# Reading a nanobody interface with GhoS, mutation by mutation

The surface this nanobody covers on GhoS, the endoribonuclease antitoxin of a type V toxin-antitoxin system from Pseudomonadota, takes in two helical stretches, parts of several strands and nearby loops. It mixes small hydrophobic patches with exposed backbone groups and several acidic side chains.

Target sequence: MSRFTVRVELHNNQPDDYEELHEKMLSAGFIKTITADNSGKTYKLPDAEYNYSSDESKDEVAKKAFEIAKTVRRFPSVLVTQSAGRYWINLRNEE

Starting nanobody sequence: QVQLVESGGGLVQPGGSLRLSCVASGFTSSSYASIRIGWFRQAPGKEREGLSLIVVSLEGWTSYSDSVKGRFTISRDNAKNTVYLQMNSLKPEDTAVYYCVALLVTEYRETTYWGQGTQVTVSS

Co-folded model of the target and the binder:
């Protein structure tokens, strides 16, 4: 199963659009946390970033995220990276 | 406890079809923000390969790996807590143990559960 880092940017958005986006993304399995494999500890991703596990291609993940984001605000921007690995500094531990 | 029970495996000729079933139990769906259920397979001497997932908790978003796209179709029957994999145009390369998998997602983390597997053999 591949791991993806997904970034979504809304344009011309209303103040609460990102909250709505987050809820819809989460219901489809896009989570705003990352769990370290070695420790099992969970951290919050930076704003507008999601962690997603799937066997889809990065193209299909991007289209899915775009279709979800489009229900919140027209013409969202989506970037998907299929991760070979991820490293972070100074993310907050999720508790 | 979370349990996933696969059925529908067996022996089939090349070009044939097979339908796998996965019955899921042992969790309260309302406790999760998202639940995806689907299928992996593992052939002898190969790594486990993900095939397809479907969201069962709300919208029925589906995913497919490139290796099965167009030949396999995932579906759900939430009333029976069951997910199906319809496999068409089967090839000898599809010979593997097929595992049901569930991804149970909260706001905070994703937890993965596996079934025990069902054998699919495609042979002349």
């Amino acid at each position: 199963m591949s791991r993806f880092t997904v970034r979504v940017e809304l344009h011309n958005n209303q103040p609460d659009d990102y909250e709505e986006l987050h809820e819809k993304m989460l219901s489809a399995g896009f989570i705003k946390t990352i769990t370290a494999d070695n420790s099992g500890k969970t951290y919050k991703l930076p704003d507008a970033e999601y962690n997603y596990s799937s066997d889809e291609s990065k193209d299909e993940v991007a289209k899915k995220a775009f279709e979800i984001a489009k229900t919140v605000r027209r013409f969202p921007s989506v970037l998907v990276t299929q991760s070979a690995g991820r490293y972070w500094i100074n993310l907050r531990n999720e508790e | 406890q979370v349990q996933l029970v696969e059925s529908g495996g067996g022996l089939v000729q090349p070009g044939g079809s097979l339908r796998l079933s996965c019955v899921a139990s042992g969790f309260t769906s309302s406790s999760y923000a998202s639940i995806r259920i689907g299928w992996f397979r593992q052939a002898p001497g190969k790594e486990r390969e993900g095939l397809s997932l479907i969201v069962v908790s709300l919208e029925g978003w589906t995913s497919y790996s490139d290796s099965v796209k167009g030949r396999f179709t995932i579906s759900r029957d939430n009333a029976k807590n069951t997910v199906y994999l319809q496999m068409n145009s089967l090839k000898p390369e599809d010979t593997a143990v097929y595992y049901c998998v569930a991804l149970l997602v909260t706001e905070y983390r994703e937890t993965t559960y596996w079934g025990q597997g069902t054998q699919v053999t495609v042979s002349s």

Every structure and outcome here is a computed view of the interface, not a laboratory measurement. Residues are numbered sequentially along each chain, without an antibody numbering scheme.

The nanobody starts with all three binding loops, CDR1, CDR2 and CDR3, against the target, along with part of its framework. Each candidate adds mutations to the current lead, the best binder so far, and is compared with it.

## 1. Positions 62 and 109

The first candidate mutates threonine 62 to tryptophan in CDR2 and arginine 109 to glutamate in CDR3. It is predicted to bind about as strongly as the starting design, which remains the lead.

Trp62 makes a backbone hydrogen bond to target Lys64, which threonine only grazed. Glu109 loses arginine's hydrogen bond to the backbone of target Gly40. A gain and a loss may be cancelling, or neither may matter much.

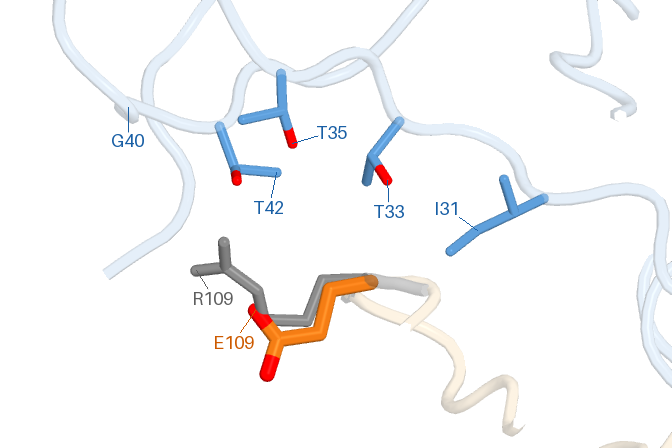
Arginine 109 (gray) to glutamate (orange), with target Ile31, Thr33, Gly40 and Thr42 in blue. In every panel, a dashed line is a polar contact in that particular model; a bond that most other predictions lack is treated as absent in the text.

## 2. Positions 33 and 109

Introducing alanine 33 to glycine in CDR1 and arginine 109 to threonine lowers the predicted affinity, so neither is kept.

In the lead, Ala33 rests on target Leu26 and Arg109 reaches target Gly40. The candidate cannot be placed reliably, so its contacts are unknown. Glycine removes a packing methyl group and threonine is much shorter than arginine, so either could contribute.

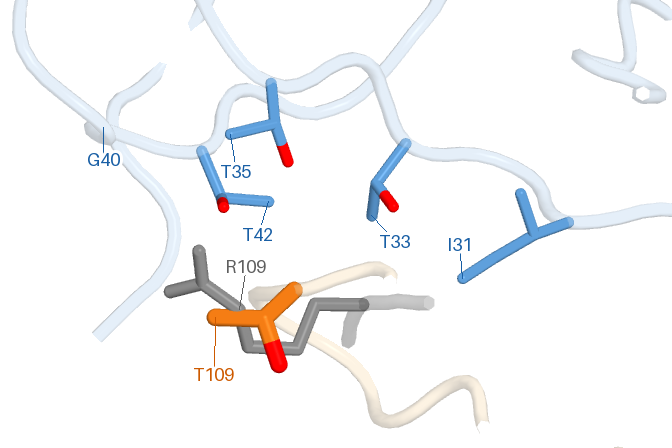
Arginine 109 to threonine, overlaid on the earlier design's pose near target Thr33, Gly40 and Thr42.

## 3. Positions 55 and 105

Carrying valine 55 to asparagine in CDR2 and valine 105 to threonine in CDR3, the binder is expected to attach more firmly. It becomes the current lead.

The Asn55 amide hydrogen bonds to the backbone of target Ser27, which valine's hydrocarbon side chain cannot do, and binder Leu58 settles onto target Ala28. Thr105 largely gives up valine's packing on target Ile31, and binder Ser34, Glu107 and Glu110 also lose contacts. The CDR2 gains are the likelier explanation, though the mutations are not tested separately.

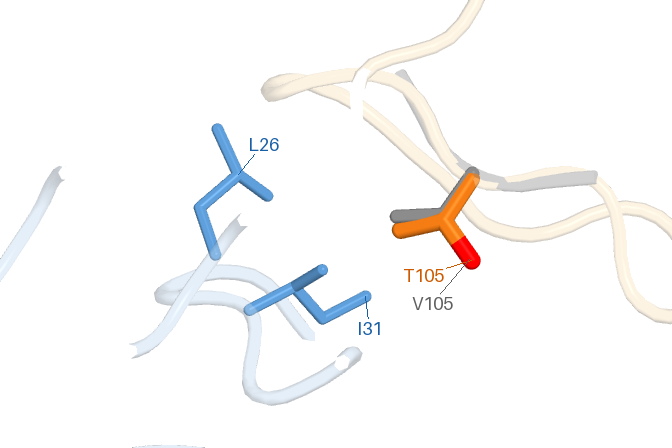
Valine 105 to threonine, beside target Leu26 and Ile31.

## 4. Positions 105, 108 and 110

Together, threonine 105 to histidine, tyrosine 108 to arginine and glutamate 110 to serine are predicted to be strongly detrimental. The lead stands.

Of these CDR3 residues, Tyr108 is the most engaged in the lead, lying against target Glu94 while its backbone bonds to target Thr33. Replacing its ring while adding bulk at 105 might unsettle the loop, but there is no dependable pose to confirm this.

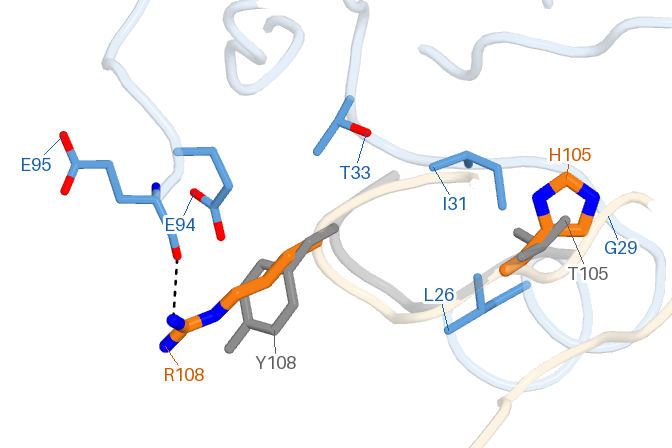
Tyrosine 108 to arginine and threonine 105 to histidine, with target Leu26, Ile31, Thr33 and Glu94.

## 5. Positions 36 and 110

The candidate with arginine 36 to tyrosine in CDR1 and glutamate 110 to arginine underperforms the lead in modelled binding and is set aside.

Arg36 lies against target Tyr52 and hydrogen bonds to both that residue and the backbone of target Ser53. Tyrosine turns instead to target Ala28 and Lys64. Arg110 picks up the Ser53 backbone, but the binder loses hydrogen bonds elsewhere to target Asp55 and Lys64. The new contacts apparently do not make up for the original arrangement.

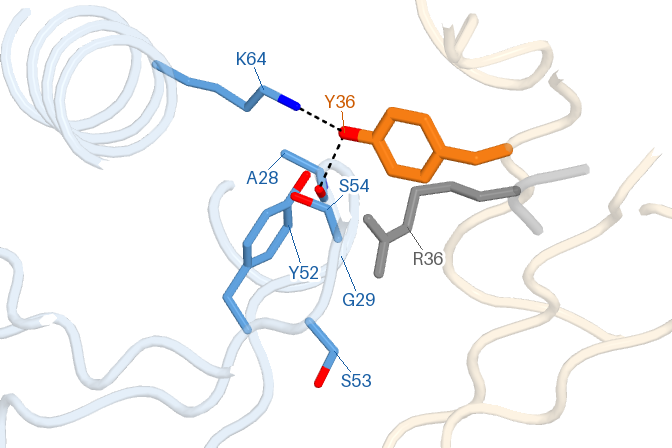
Arginine 36 to tyrosine, among target Ala28, Tyr52, Ser53 and Lys64.

## 6. Positions 34 and 62

Next to the lead, the candidate with serine 34 to alanine in CDR1 and threonine 62 to tryptophan is predicted to bind better. Both mutations carry forward.

Ala34 still touches target Ser27 but loses serine's hydrogen bond. Trp62 keeps the backbone bond to target Lys64 that threonine already makes in the outgoing lead, and binder Tyr108 slips off target Glu94. These contacts do not explain the improvement.

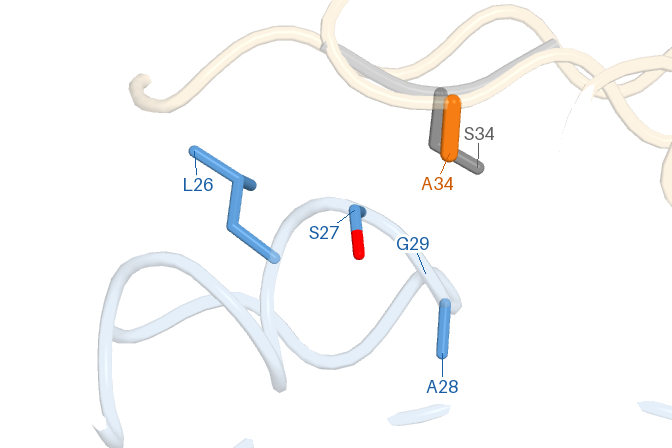
Serine 34 to alanine, beside target Leu26, Ser27, Ala28 and Gly29.

## 7. Positions 53, 58 and 107

This candidate combines leucine 53 to lysine and leucine 58 to tyrosine in CDR2 with glutamate 107 to tryptophan in CDR3. It is predicted to bind more weakly and is dropped.

Lys53 trades leucine's contact with target Ser54 for packing on target Met1 and a salt bridge to target Asp55. However, Tyr58 and Trp107 lose their predecessors' packing on target Ala28 and Leu26, respectively, and binder Trp62 loses its backbone bond. The large rings may fit this helix poorly enough to outweigh the charge pair.

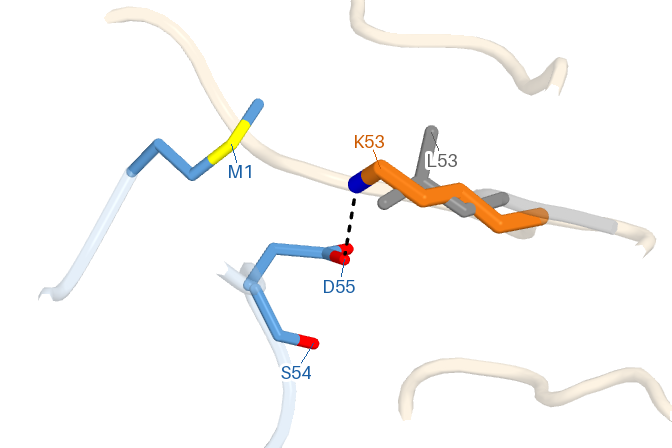
Leucine 53 to lysine, with target Met1, Ser54 and Asp55.

## 8. Positions 33, 58 and 103

Introducing alanine 33 to tryptophan, leucine 58 to methionine and, in CDR3, leucine 103 to tryptophan severely compromises the computed affinity. None is retained.

Each new side chain keeps its target partner: Leu26, Ala28 and Met1, respectively. Elsewhere, binder Leu53 shifts from target Ser54 to Glu56, and framework Lys69 loses its salt bridge to target Glu60. The extra bulk may displace the binder, although the contacts only partly account for so large a drop.

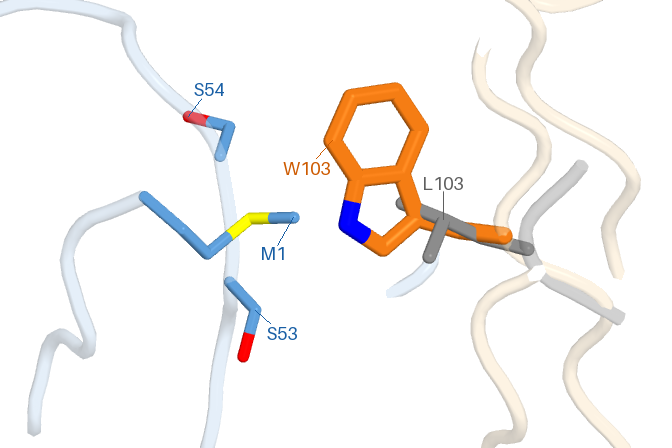
Leucine 103 to tryptophan, with target Met1, Ser53 and Ser54.

## 9. Positions 103, 108 and 110

With leucine 103 to tyrosine, tyrosine 108 to threonine and glutamate 110 to glycine, the binder is expected to hold more firmly. This is the new lead.

Where leucine touched only target Met1, Tyr103 also covers target Ser53 and Ser54 and hydrogen bonds to the backbone and side chain of target Asp55. A ring tipped with a hydroxyl seems well suited to this partly polar patch. Thr108 keeps the backbone bond to target Thr33 and rests against Thr33 and Glu94, while Gly110 removes a largely idle acid. In the binder's framework, Arg48 takes over from Phe40 against Met1 and forms a salt bridge with Asp55.

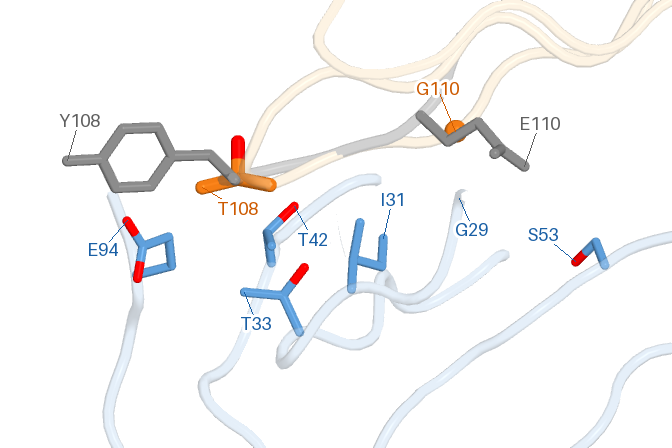
Tyrosine 108 to threonine and glutamate 110 to glycine, with target Ile31, Thr33, Ser53 and Glu94.

## 10. Positions 36 and 58

Arginine 36 to glutamate, paired with leucine 58 to alanine, is predicted to be highly detrimental. The lead is unchanged.

No trustworthy pose emerges. Glutamate cannot donate the hydrogen bonds that arginine can, and it would bring negative charge near target Glu56. Alanine probably also sacrifices leucine's packing on target Ser27 and Ala28.

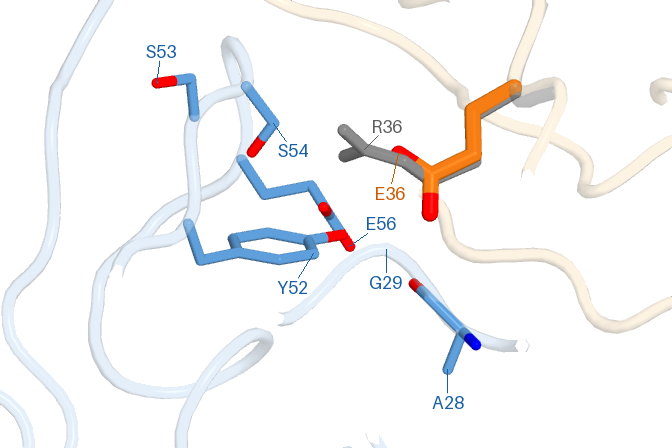
Arginine 36 to glutamate, overlaid on the earlier design's pose near target Tyr52, Ser53 and Glu56.

## 11. Positions 103 and 108

The candidate with tyrosine 103 to glutamine and threonine 108 to tyrosine falls far short of the lead in predicted binding and is discarded.

Gln103 touches target Met1 and bonds to the backbone of target Ser53, but the hydrogen bonds to target Asp55 disappear, as does binder Arg48's salt bridge. Tyr108 keeps its backbone bond to target Thr33 but no longer packs there. Hydrogen-bonding ability alone may not be enough at 103.

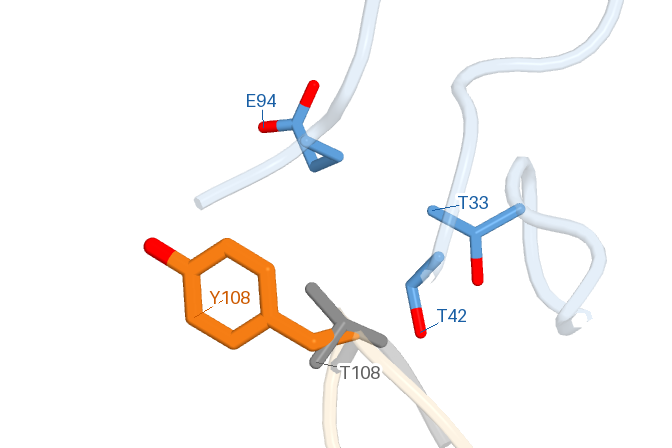
Threonine 108 to tyrosine, with target Thr33, Thr42 and Glu94.

## 12. Positions 36, 53 and 105

Compared with the lead, the candidate with arginine 36 to lysine, leucine 53 to valine and threonine 105 to asparagine is modelled as binding far worse. It is not kept.

Its placement is too uncertain to read contacts from. Lysine preserves the charge but lacks the flat guanidinium group that probably lets arginine engage target Tyr52 and Ser53 together. The other mutations could disturb the packing of Leu53 on target Glu56 and of Thr105 on target Gly29.

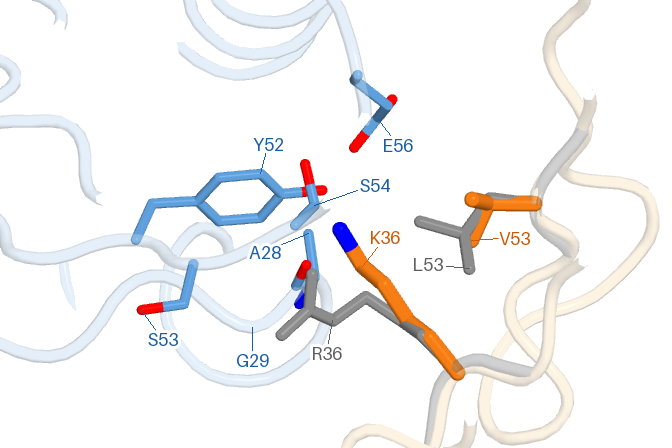
Arginine 36 to lysine and leucine 53 to valine, overlaid on the earlier design's pose near target Tyr52, Ser53 and Glu56.

## 13. Positions 61, 103 and 108

Here the mutations are tryptophan 61 to tyrosine in CDR2, tyrosine 103 to leucine and threonine 108 to tyrosine. Predicted binding is much weaker, and the lead stays.

Tyr61 preserves tryptophan's packing on target Lys64 and Ile68 and adds target Ala28. Leu103 retains only target Met1, Tyr108 stops packing on target Thr33, and binder Arg48 disengages. The visible losses point toward the CDR3 mutations.

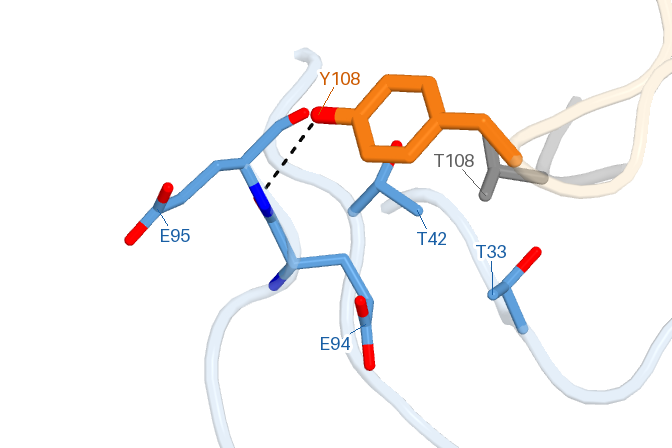
Threonine 108 to tyrosine, near target Thr33, Thr42, Glu94 and Glu95.

## 14. Positions 103 and 108

Introducing just tyrosine 103 to leucine and threonine 108 to tyrosine sharply reduces the predicted affinity. Neither is adopted.

Trp61 is intact this time, so the CDR3 pair is enough to cause a large drop. Tyr108 spreads over target Thr42, Glu94 and Glu95, but leucine has no hydroxyl for target Asp55, and binder Arg48 again loses its salt bridge. This supports Tyr103 and Thr108 as a pair without dividing the credit between them.

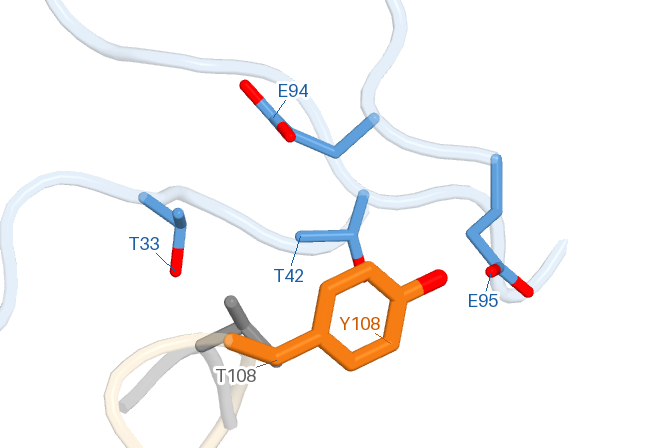
Threonine 108 to tyrosine, shown with target Thr33, Thr42, Glu94 and Glu95.

## 15. Positions 36 and 108

Carrying arginine 36 to lysine and threonine 108 to serine, the binder is expected to attach far less firmly. The lead holds.

Both mutations look conservative, yet the complex can no longer be modelled with confidence. Serine lacks the methyl group that may help threonine fit against target Thr33 and Glu94. Lysine again features in a large loss, suggesting that shape matters at 36 as well as charge.

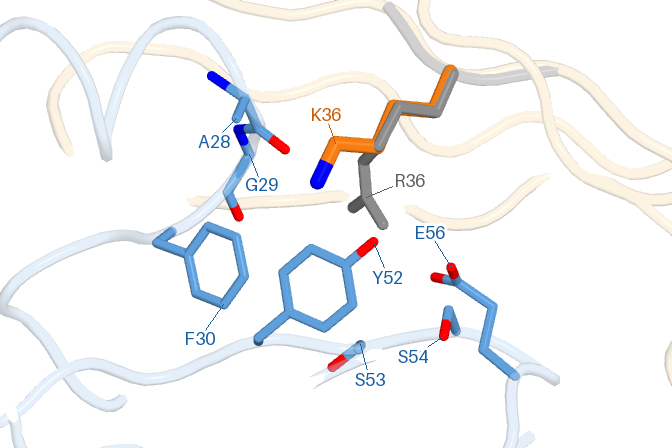
Arginine 36 to lysine, overlaid on the earlier design's pose near target Tyr52, Ser53 and Glu56.

## 16. Positions 62 and 105

Tryptophan 62 to threonine with threonine 105 to isoleucine is predicted to harm binding greatly, so both are left behind.

Thr62 keeps the backbone bond to target Lys64, and Ile105 lies against target Ile31 instead of Gly29. Farther away, binder Arg48 leaves target Met1 and Asp55, and binder Leu53 leaves target Glu56. The local changes look mild, so the cost may come from a shift in how the whole binder sits.

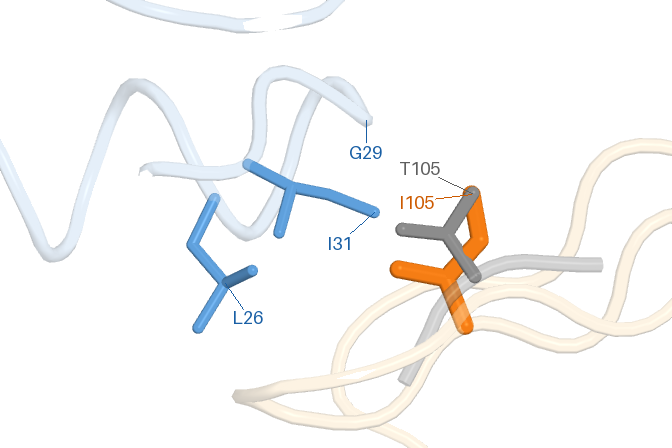
Threonine 105 to isoleucine, with target Leu26, Gly29 and Ile31.

## 17. Positions 109 and 112

The candidate with arginine 109 to tryptophan and threonine 112 to tryptophan, both in CDR3, trails the lead by a wide margin in computed binding and is rejected.

In the lead, Arg109 hydrogen bonds to target Thr42 and the Gly40 backbone, while Thr112 touches target Met1. The bulky indoles might break those bonds and crowd Met1, but without a reliable pose this remains conjecture.

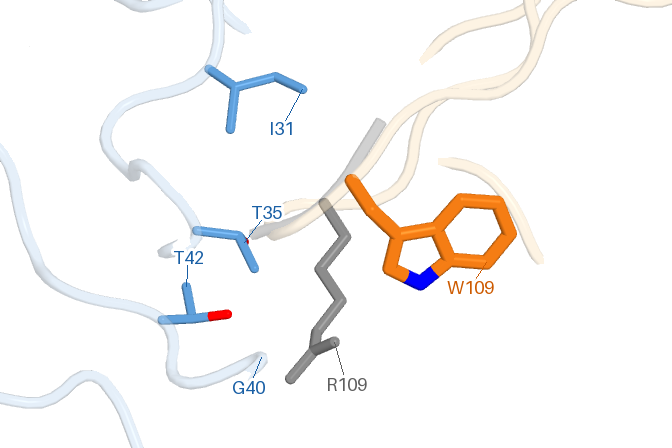
Arginine 109 to tryptophan, with target Ile31, Thr35, Gly40 and Thr42.

## 18. Positions 34, 53 and 62

Beside the lead, the candidate with alanine 34 to threonine, leucine 53 to phenylalanine and tryptophan 62 to methionine is predicted to bind worse. It is not carried forward.

Thr34 bonds to the backbone of target Leu26 and presses on neighbouring residues that alanine only brushes, while Phe53 adds contact with target Asp55. But Met62 has no stable partner, binder Leu58 loses target Ala28, and binder Arg36, though now paired with target Glu56, sits near the like charge of target Lys64. These costs may outweigh the added contacts.

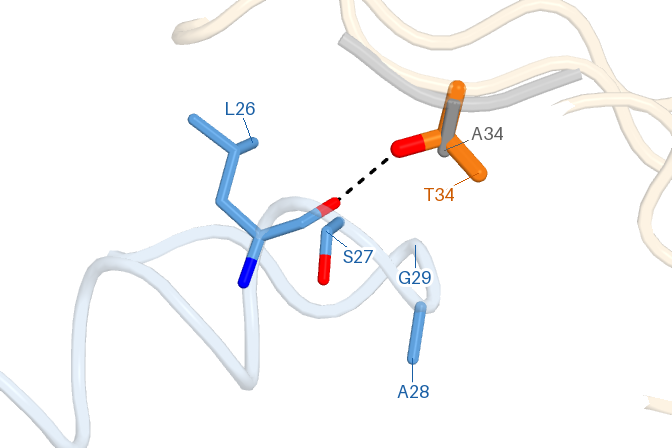
Alanine 34 to threonine, beside target Leu26, Ser27, Ala28 and Gly29.

## What GhoS wants from a binder

The best design overall is candidate 9, which also carries the mutations of candidates 3 and 6. It is predicted to bind far better than the start, and its interface is modelled with confidence.

Final sequence: QVQLVESGGGLVQPGGSLRLSCVASGFTSSSYAAIRIGWFRQAPGKEREGLSLINVSLEGWWSYSDSVKGRFTISRDNAKNTVYLQMNSLKPEDTAVYYCVAYLTTETRGTTYWGQGTQVTVSS

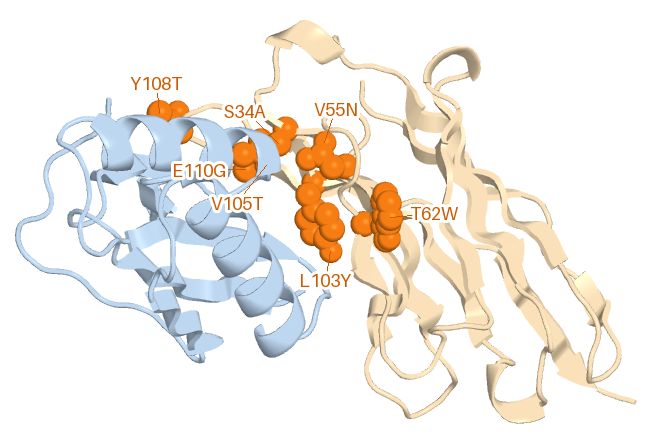
The final complex, with the target in pale blue, the binder in pale orange and side chains that differ from the start as orange spheres.

The predictions favor a binder that grips the target from Tyr52 to Asp55 with side chains that both pack and hydrogen bond. Binder Arg36 serves Tyr52 and Ser53, and every candidate replacing it fares worse, even with lysine. Binder Tyr103 spans target Met1 and Asp55, supported by framework Arg48, and is favored together with a compact threonine at 108 against target Thr33.

Along target Leu26 to Gly29, the predictions favor modest binder side chains: alanines at 33 and 34, asparagine at 55 to reach the backbone, leucine at 58 and threonine at 105. Near target Lys64, the favored design has tryptophans at 61 and 62, although the contacts do not reveal what the ring at 62 contributes. Binder Arg109 reaches target Gly40 and Thr42, but the evidence for it is softer, since one candidate replaces it at no net cost.

The predictions disfavor combinations that put large aromatics at binder positions 33, 58, 107 or 112, or that cost the Arg48 salt bridge to target Asp55. Because every candidate changes several residues at once, these preferences are inferences, firmest for keeping Arg36 and the pairing of Tyr103 with Thr108.